User: The target is Thioredoxin domain-containing protein 12 from Euthyneura, possibly just one domain of it.

Target sequence: MAPFMMLAASALLGSVSAATEQMKSWGKNIHWVSFKEGQRIAREQKKPAMVVIHKSWCRACKALRPRFANSPEIEAMSNDFIMINVEDDDEPRGSEYKPDGAYIPRILFLGPDGQVLNHVFNQKGNSMYKFYYSDAFSIVESMKQVLRLTSGSGRSPVFKGREL

Starting minibinder: MGDYETREAYLAAQEAYSEQALQNPRELLGMQFELDLDGVQLYIAVEEDGLRLMRRRPGQPPERRLRATAEERAAVERARRRLAQ

Folding the sequences together gives this model.
């Protein structure tokens, strides 16, 4: 029942807000959450997050959206991240979310503790606008970097160290 | 696409091709800079022929700002210098 809960997911994971149609336009099979929901879930699950900051009127954002949404690699890797989509006035205000400026679009990565990973950026992009991505390949490279960094924690990962 | 390996190679080639296009001088086309000057929400958009100053009221799309203050013009000049680097 949509107004009350998702049937199976609500039974297993508790309440999670449904993604809006604008969020789904960035990838219908990605589990998009708002910024506030994403912060809560990331703390609870100790997972890294990706924050996509965009504006509905922004020409570069509109160009990126289909490239993002149609990437099978982003979709597959999204299961290892809390995927946060923030549109327009939902953008978080803190200076930590603008490490090198308030340009749009920006894609930021958060560690499992919720801190912005300033050293993860579009390495082959413009060095004056580090968190500006215009293609899916560069985004995937940053996603891979985050997963390598977060898999090296001091405790053994359940899925990597003990299952093999 | 045929098999998984062929599809992956196809998609990787498309992404590499997009990466080459990013080295184009127009890579930042359509990017916008947000400014907050005295509570006025402003944006500077990168256009084909230069920078466009826009003003936004909350809950509405931005509109082109036809008369810029000196402070706003200085902000546009800073953005232009940053793009030239």
């Amino acid at each position: 029942m949509a107004p009350f809960m998702m049937l199976a997911a609500s039974a297993l994971l508790g309440s999670v807000s449904a993604a809006t149609e604008q969020m789904k336009s960035w990838g219908k099979n990605i589990h998009w959450v708002s910024f506030k929901e994403g912060q809560r879930i990331a703390r609870e699950q100790k997972k890294p997050a990706m924050v996509v900051i965009h504006k509905s009127w922004c020409r570069a954002c509109k160009a990126l959206r289909p490239r993002f949404a149609n990437s099978p690699e982003i979709e597959a890797m999204s299961n290892d991240f809390i995927m946060i989509n923030v549109e327009d006035d939902d953008e978080p205000r803190g200076s930590e979310y603008k490490p090198d400026g308030a340009y749009i679009p920006r894609i930021l990565f958060l560690g499992p503790d919720g801190q912005v990973l300033n050293h993860v950026f579009n390495q082959k992009g413009n060095s004056m606008y580090k968190f500006y991505y215009s293609d899916a390949f560069s985004i995937v490279e940053s996603m891979k970097q985050v997963l390598r960094l977060t898999s090296g924690s001091g405790r053994s990962p359940v899925f990597k160290g003990r299952e093999l | 696409m045929g098999d998984y390996e062929t599809r992956e190679a196809y998609l990787a080639a498309q992404e590499a091709y997009s990466e080459q296009a990013l080295q184009n001088p127009r890579e930042l086309l359509g990017m916008q800079f947000e400014l907050d000057l005295d509570g006025v929400q402003l944006y500077i958009a990168v256009e084909e022929d230069g920078l466009r100053l826009m003003r936004r009221r909350p809950g509405q799309p931005p509109e082109r700002r036809l008369r810029a203050t000196a402070e706003e013009r200085a902000a546009v000049e800073r953005a232009r210098r940053r793009l030239a680097q």

Advisor: All the structures and binding effects discussed here are computed predictions, not measurements.

User: The first candidate changes the binder's Ala68 to Pro. What happens?

Advisor: Ala68 sits in a loop, without steady target contact. The candidate is predicted to bind better and becomes the working design. Pro68 makes no steady contact either, so the interface offers no explanation; proline may stiffen the loop.

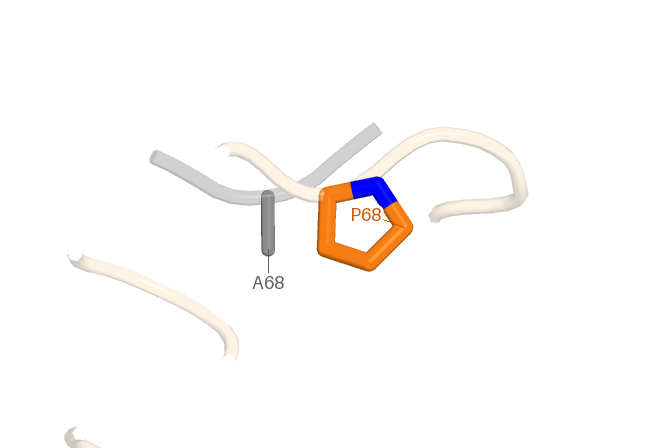
Ala68 to Pro, with the old side chain gray and the new one orange; target residues, blue in close-ups, are too distant to appear. In every panel, a dashed line is a polar contact in that particular model; the discussion ignores those that don't recur across predictions.

User: What about Gln32 to Glu, Arg64 to Asp and Arg67 to Asn?

Advisor: Gln32, in strand 1, hydrogen-bonds to target Trp57, rests against Cys58 and Ile104, and pairs backbones with Ile104. Neither loop arginine touches the target steadily. Predicted binding is improved, and all three substitutions carry forward. Glu32 keeps the same contacts, while Asp64 and Asn67 add none. The more negative charge might help, but no single substitution can be credited.

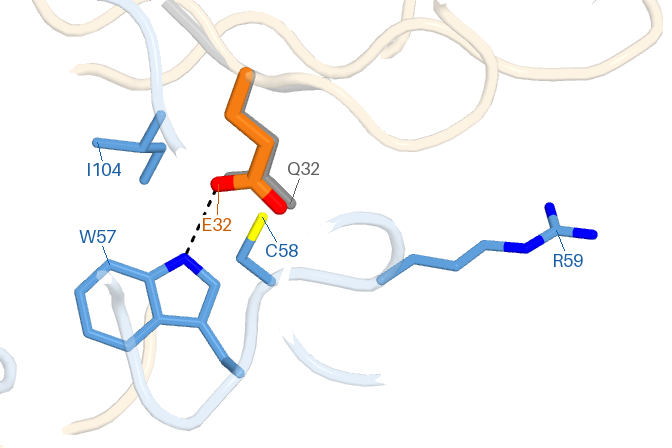
Gln32 to Glu, with target Trp57, Cys58, Arg59 and Ile104.

User: And Glu32 to Ala?

Advisor: Glu32 engages target Trp57, Cys58 and Ile104. The calculation disfavors alanine, so Glu32 stays. Ala32 retains the backbone bond and touches Trp57, as binder Met54 now does. However, it loses the hydrogen bond to Trp57 and the packing against Cys58 and Ile104, suggesting that this spot needs a longer, polar side chain.

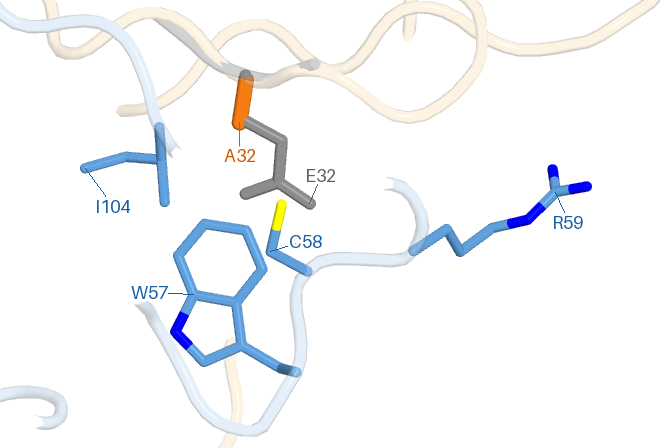
Glu32 to Ala, with target Trp57, Cys58, Arg59 and Ile104.

User: How does Tyr43 to Asp fare?

Advisor: Tyr43, in strand 2, lies against target Trp57 and Ile104. This candidate is predicted to bind far worse and is dropped. Asp43 only grazes Trp57, and binder Arg56 loses its salt bridge to target Asp89, although binder Glu15 gains contact with target Phe137. A short, charged group probably cannot replace a ring on this hydrophobic surface.

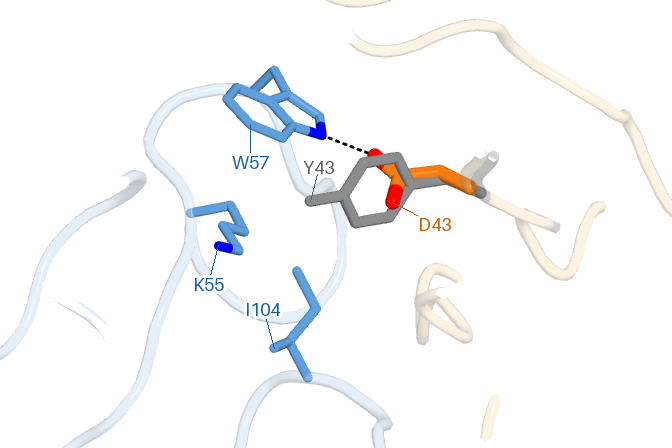
Tyr43 to Asp, with target Lys55, Trp57 and Ile104.

User: What do Leu11 to Ile and Glu48 to Tyr do together?

Advisor: Leu11, in helix 1, has no steady contact in the working design, while loop residue Glu48 forms a salt bridge with target Arg59. The pair is predicted to boost binding and joins the working design. Neither new residue touches the target steadily, but binder Glu34 gains salt bridges to target Lys55 and Arg106, and binder Gln85 meets target Met128. The benefit may be indirect and cannot be assigned to either substitution.

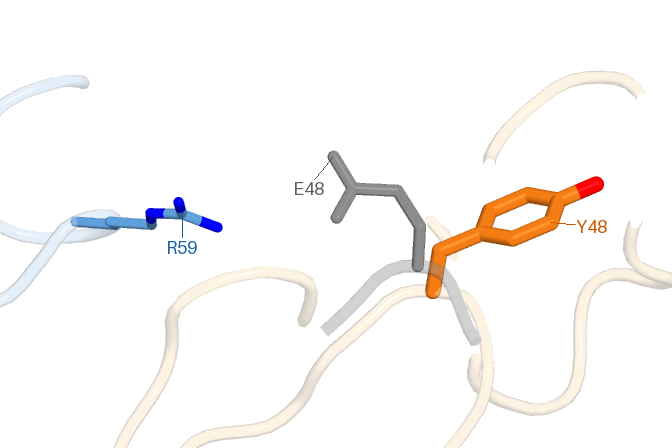
Glu48 to Tyr, with target Arg59.

User: Next is Leu29 to Asn, Met31 to Phe and Tyr43 to Gln.

Advisor: Loop residue Leu29 brushes target Ala60 and Tyr132. Met31, in strand 1, nestles against target Tyr103, Tyr129 and Tyr132, and Tyr43 covers Trp57 and Ile104. Predicted binding is sharply reduced, and the candidate is discarded. No reliable bound arrangement emerges. Phenylalanine may fit the tyrosine cluster less well than flexible methionine, or losing Tyr43 may suffice.

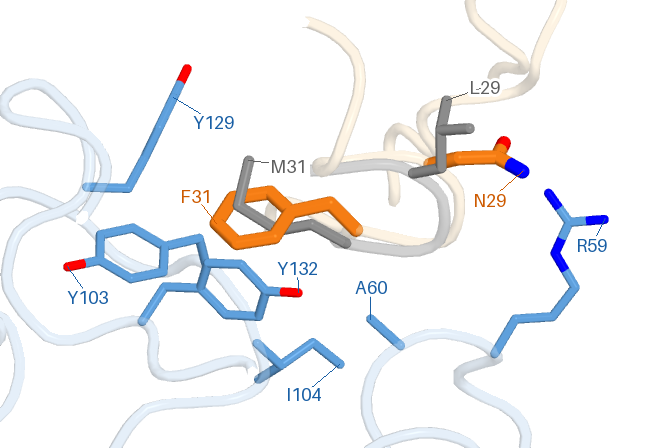
Met31 to Phe and Leu29 to Asn, with target residues including Ala60, Tyr103, Tyr129 and Tyr132.

User: What about Gln85 to Trp?

Advisor: Gln85, the binder's last residue, touches target Met128. Tryptophan is predicted to diminish binding, so Gln85 remains. Trp85 finds no steady partner. Binder Arg82 now touches target Met128 but loses its hydrogen bonds to the Asp100 and Met128 backbones and its packing on Tyr129. Binder Phe33 gains contact with target Tyr103, yet the bulky ring seems to unsettle Arg82.

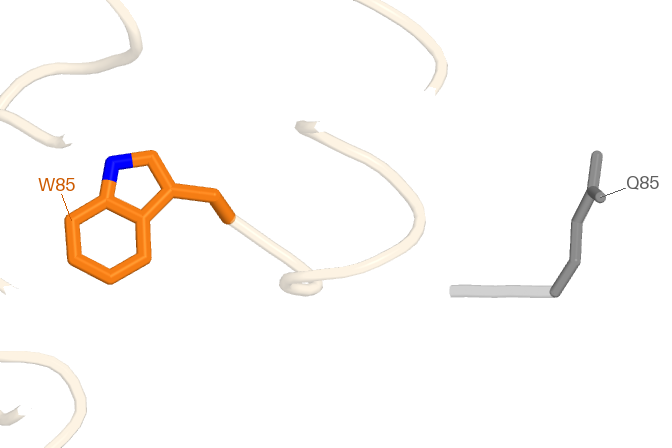
Gln85 to Trp, with the old binder laid onto the new pose and no target residue near enough to draw.

User: Suppose we combine Glu27 to Val, Gln41 to Glu and Glu47 to Trp.

Advisor: Loop residue Glu27 hydrogen-bonds to target Asn126 and, through its backbone, Tyr132. In strand 2, Gln41 skims target Asp89 and Glu47 forms a salt bridge with Arg59. The calculation strongly disfavors this set, which is not kept. Its placement is uncertain. Plausibly, removing two polar interactions and putting an acid near Asp89 all contribute.

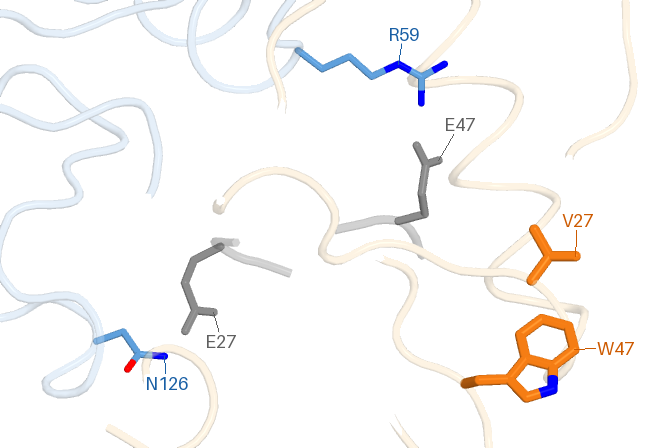
Glu27 to Val and Glu47 to Trp, laid onto the earlier pose, with target Arg59 and Asn126.

User: And Leu28 to Val, Met31 to Gln and Leu83 to Glu?

Advisor: All three original residues touch target Tyr129. Leu28, in a loop, also reaches Tyr132, Met31 reaches Tyr103 and Tyr132, and Leu83 comes from helix 2. The candidate is predicted to bind much worse and is set aside. The model cannot place it confidently, perhaps because shorter or polar side chains cover these aromatic rings poorly.

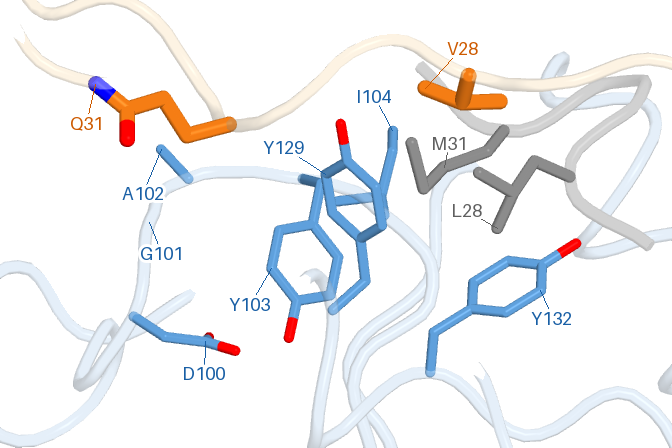
Met31 to Gln and Leu28 to Val, laid onto the earlier pose, with target residues including Tyr103, Tyr129 and Tyr132.

User: How about Phe33 to Leu with Glu34 to Asn?

Advisor: In strand 1, Phe33 leans on target Tyr129. Glu34 bridges to target Lys55 and Arg106, touches and pairs backbones with Ala102, and lies near the like-charged Glu91. Predicted binding is greatly reduced, leaving the working design as it is. No trustworthy complex results. Losing the salt bridges, the aromatic ring or both could be responsible.

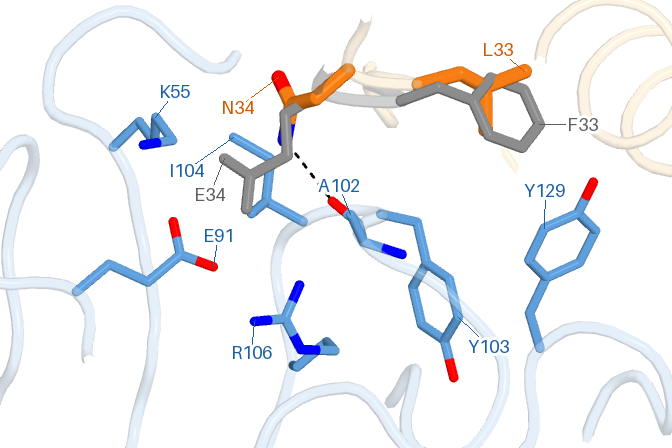
Glu34 to Asn and Phe33 to Leu, with target residues including Lys55, Glu91, Ala102, Arg106 and Tyr129.

User: What happens with Leu28 to Val, Glu47 to Asp and Gln85 to Gly?

Advisor: Leu28 contacts target Tyr129 and Tyr132, Glu47 pairs with Arg59, and Gln85 touches Met128. These substitutions are predicted to diminish binding severely and are not adopted. There is no dependable pose to inspect. Each shortens or removes a side chain, so reach may matter even where charge or hydrophobicity is preserved.

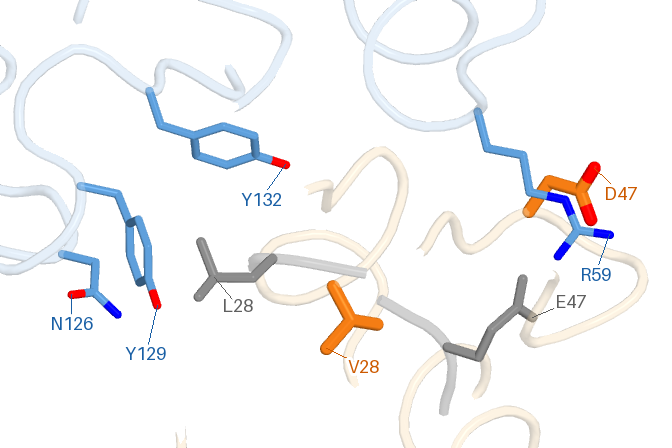
Leu28 to Val and Glu47 to Asp, laid onto the earlier pose, with target Arg59, Asn126, Tyr129 and Tyr132.

User: Consider Met31 to Glu, Glu32 to Gly and Tyr43 to Arg.

Advisor: Met31 sits among the target's tyrosines, while Glu32 and Tyr43 share its Trp57 and Ile104. The trio is heavily disfavored by the calculation and goes no further. Its binding mode is unresolved. Charges probably suit both hydrophobic patches poorly, and glycine may loosen strand 1.

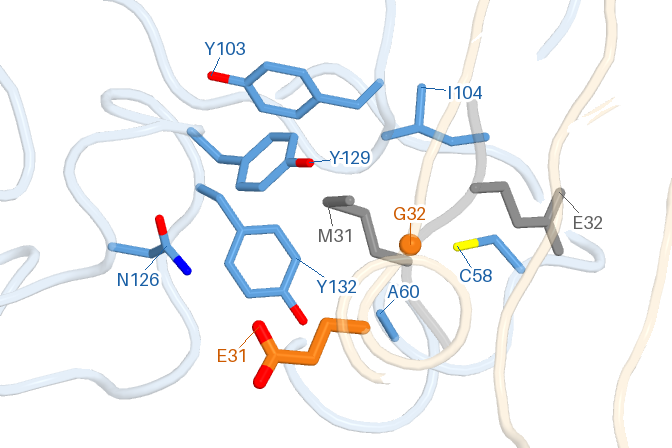
Met31 to Glu and Glu32 to Gly, laid onto the earlier pose, with target residues including Cys58, Tyr103, Ile104 and Tyr132.

User: And Glu32 to Gly with Glu34 to Gln?

Advisor: These glutamates pair backbones with target Ile104 and Ala102, and their side chains bond to Trp57, Lys55 and Arg106. The candidate is predicted to bind far worse, so both stay. No convincing pose appears. Glutamine keeps the length but cannot form salt bridges, while glycine removes a side chain altogether; either could matter.

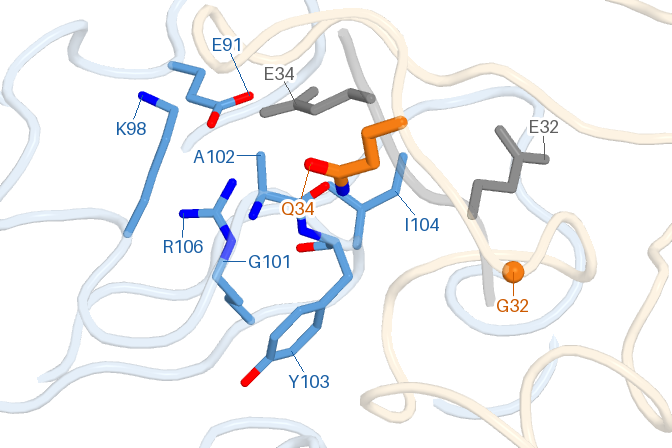
Glu34 to Gln and Glu32 to Gly, laid onto the earlier pose, with target residues including Glu91, Ala102, Ile104 and Arg106.

User: What of Met31 to Ser, Glu47 to Arg and Arg82 to Ala?

Advisor: Met31 contacts the target's tyrosine cluster, and Glu47 its Arg59. Arg82, in helix 2, hydrogen-bonds to the target's Asp100 and Met128 backbones and rests on Tyr129. Predicted binding is steeply reduced, and nothing carries forward. The complex is too uncertain to read, but Arg47 could repel Arg59, and serine and alanine probably fall short of their partners.

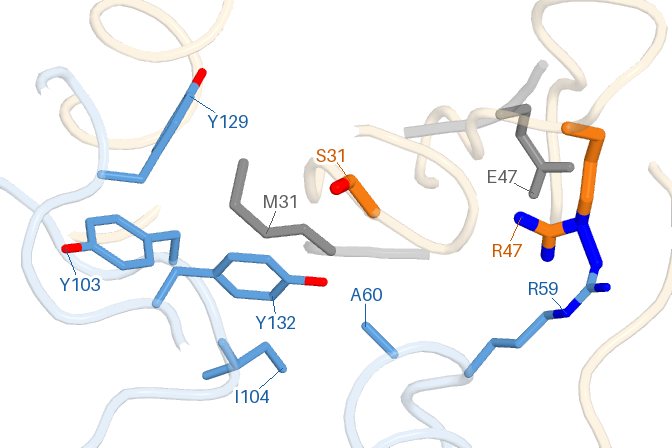
Met31 to Ser and Glu47 to Arg, with target residues including Arg59, Tyr103, Tyr129 and Tyr132.

User: What does Glu32 to Pro do?

Advisor: Glu32 uses its side chain against target Trp57, Cys58 and Ile104, and its backbone against Ile104. Proline is strongly disfavored by the calculation and is not retained. No reliable pose remains. Lacking an amide hydrogen, proline likely disrupts strand pairing on top of losing the side-chain bond.

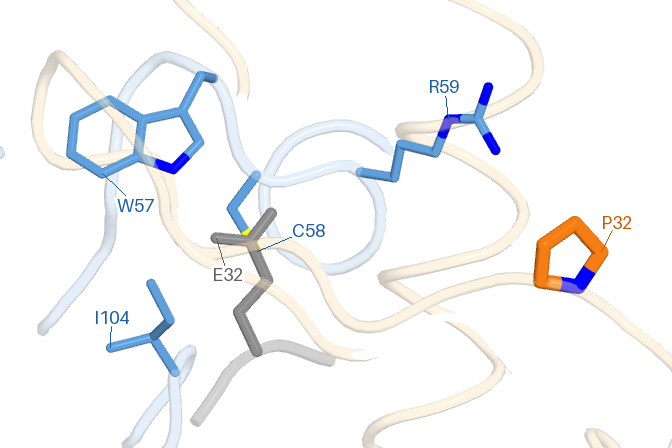
Glu32 to Pro, laid onto the earlier pose, with target Trp57, Cys58, Arg59 and Ile104.

User: How do Glu32 to Trp and Tyr43 to Gln fare?

Advisor: Both original residues contact target Trp57 and Ile104. The pair is predicted to bind much worse and is left out. Trp32 keeps those partners and the backbone bond, but loses the Trp57 hydrogen bond and Cys58 contact. Gln43 has no steady contact. Despite new contacts elsewhere, binder Leu28, Met31 and Glu34 lose target Tyr132, Tyr129 and Lys55, respectively. A ring at 32 apparently cannot stand in for Glu32 and Tyr43 together.

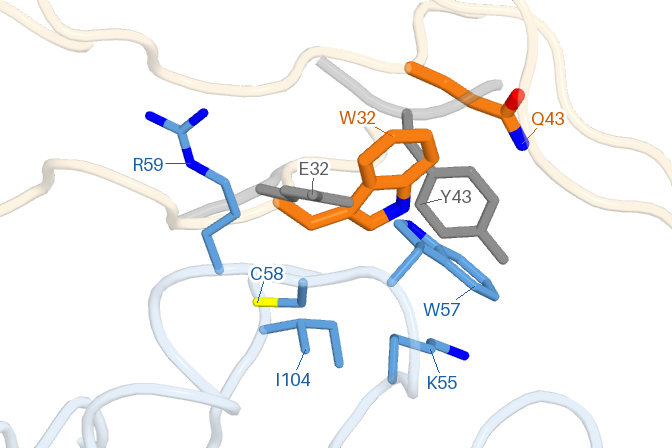
Glu32 to Trp and Tyr43 to Gln, with target Lys55, Trp57, Cys58, Arg59 and Ile104.

User: Which design is best overall, and what does this target want?

Advisor: The working design carrying Leu11 to Ile, Gln32 to Glu, Glu48 to Tyr, Arg64 to Asp, Arg67 to Asn and Ala68 to Pro is predicted to bind far better than the start, with a confidently modelled interface.

Final sequence: MGDYETREAYIAAQEAYSEQALQNPRELLGMEFELDLDGVQLYIAVEYDGLRLMRRRPGQPPEDRLNPTAEERAAVERARRRLAQ

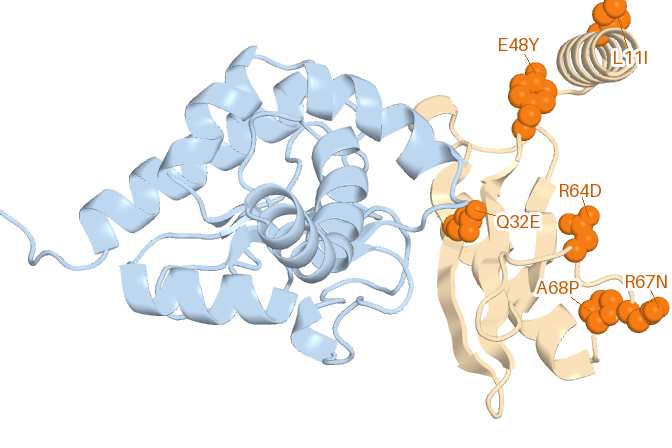
The final complex, with the target pale blue, the binder pale orange and changed side chains as orange spheres.

The predictions favor a binder strand whose positions 30, 32 and 34 pair backbones with target Ala60, Ile104 and Ala102. Around target Trp57, they favor a long hydrogen-bonding side chain at binder position 32 and an aromatic ring at 43, the positions best supported by single substitutions.

Mostly from combined substitutions, they also favor hydrophobic binder residues Leu28, Met31, Phe33 and Leu83 against the target's tyrosines. Around these, binder Glu34 meets target Lys55 and Arg106, Glu47 meets Arg59, Arg56 meets Asp89, and Glu27 and Arg82 supply hydrogen bonds.

They disfavor alanine, glycine or proline at 32, small or polar replacements at 31 and 43, neutralizing Glu34, and tryptophan at 85. The predicted gains come from candidates that preserve this core and mostly alter residues outside it.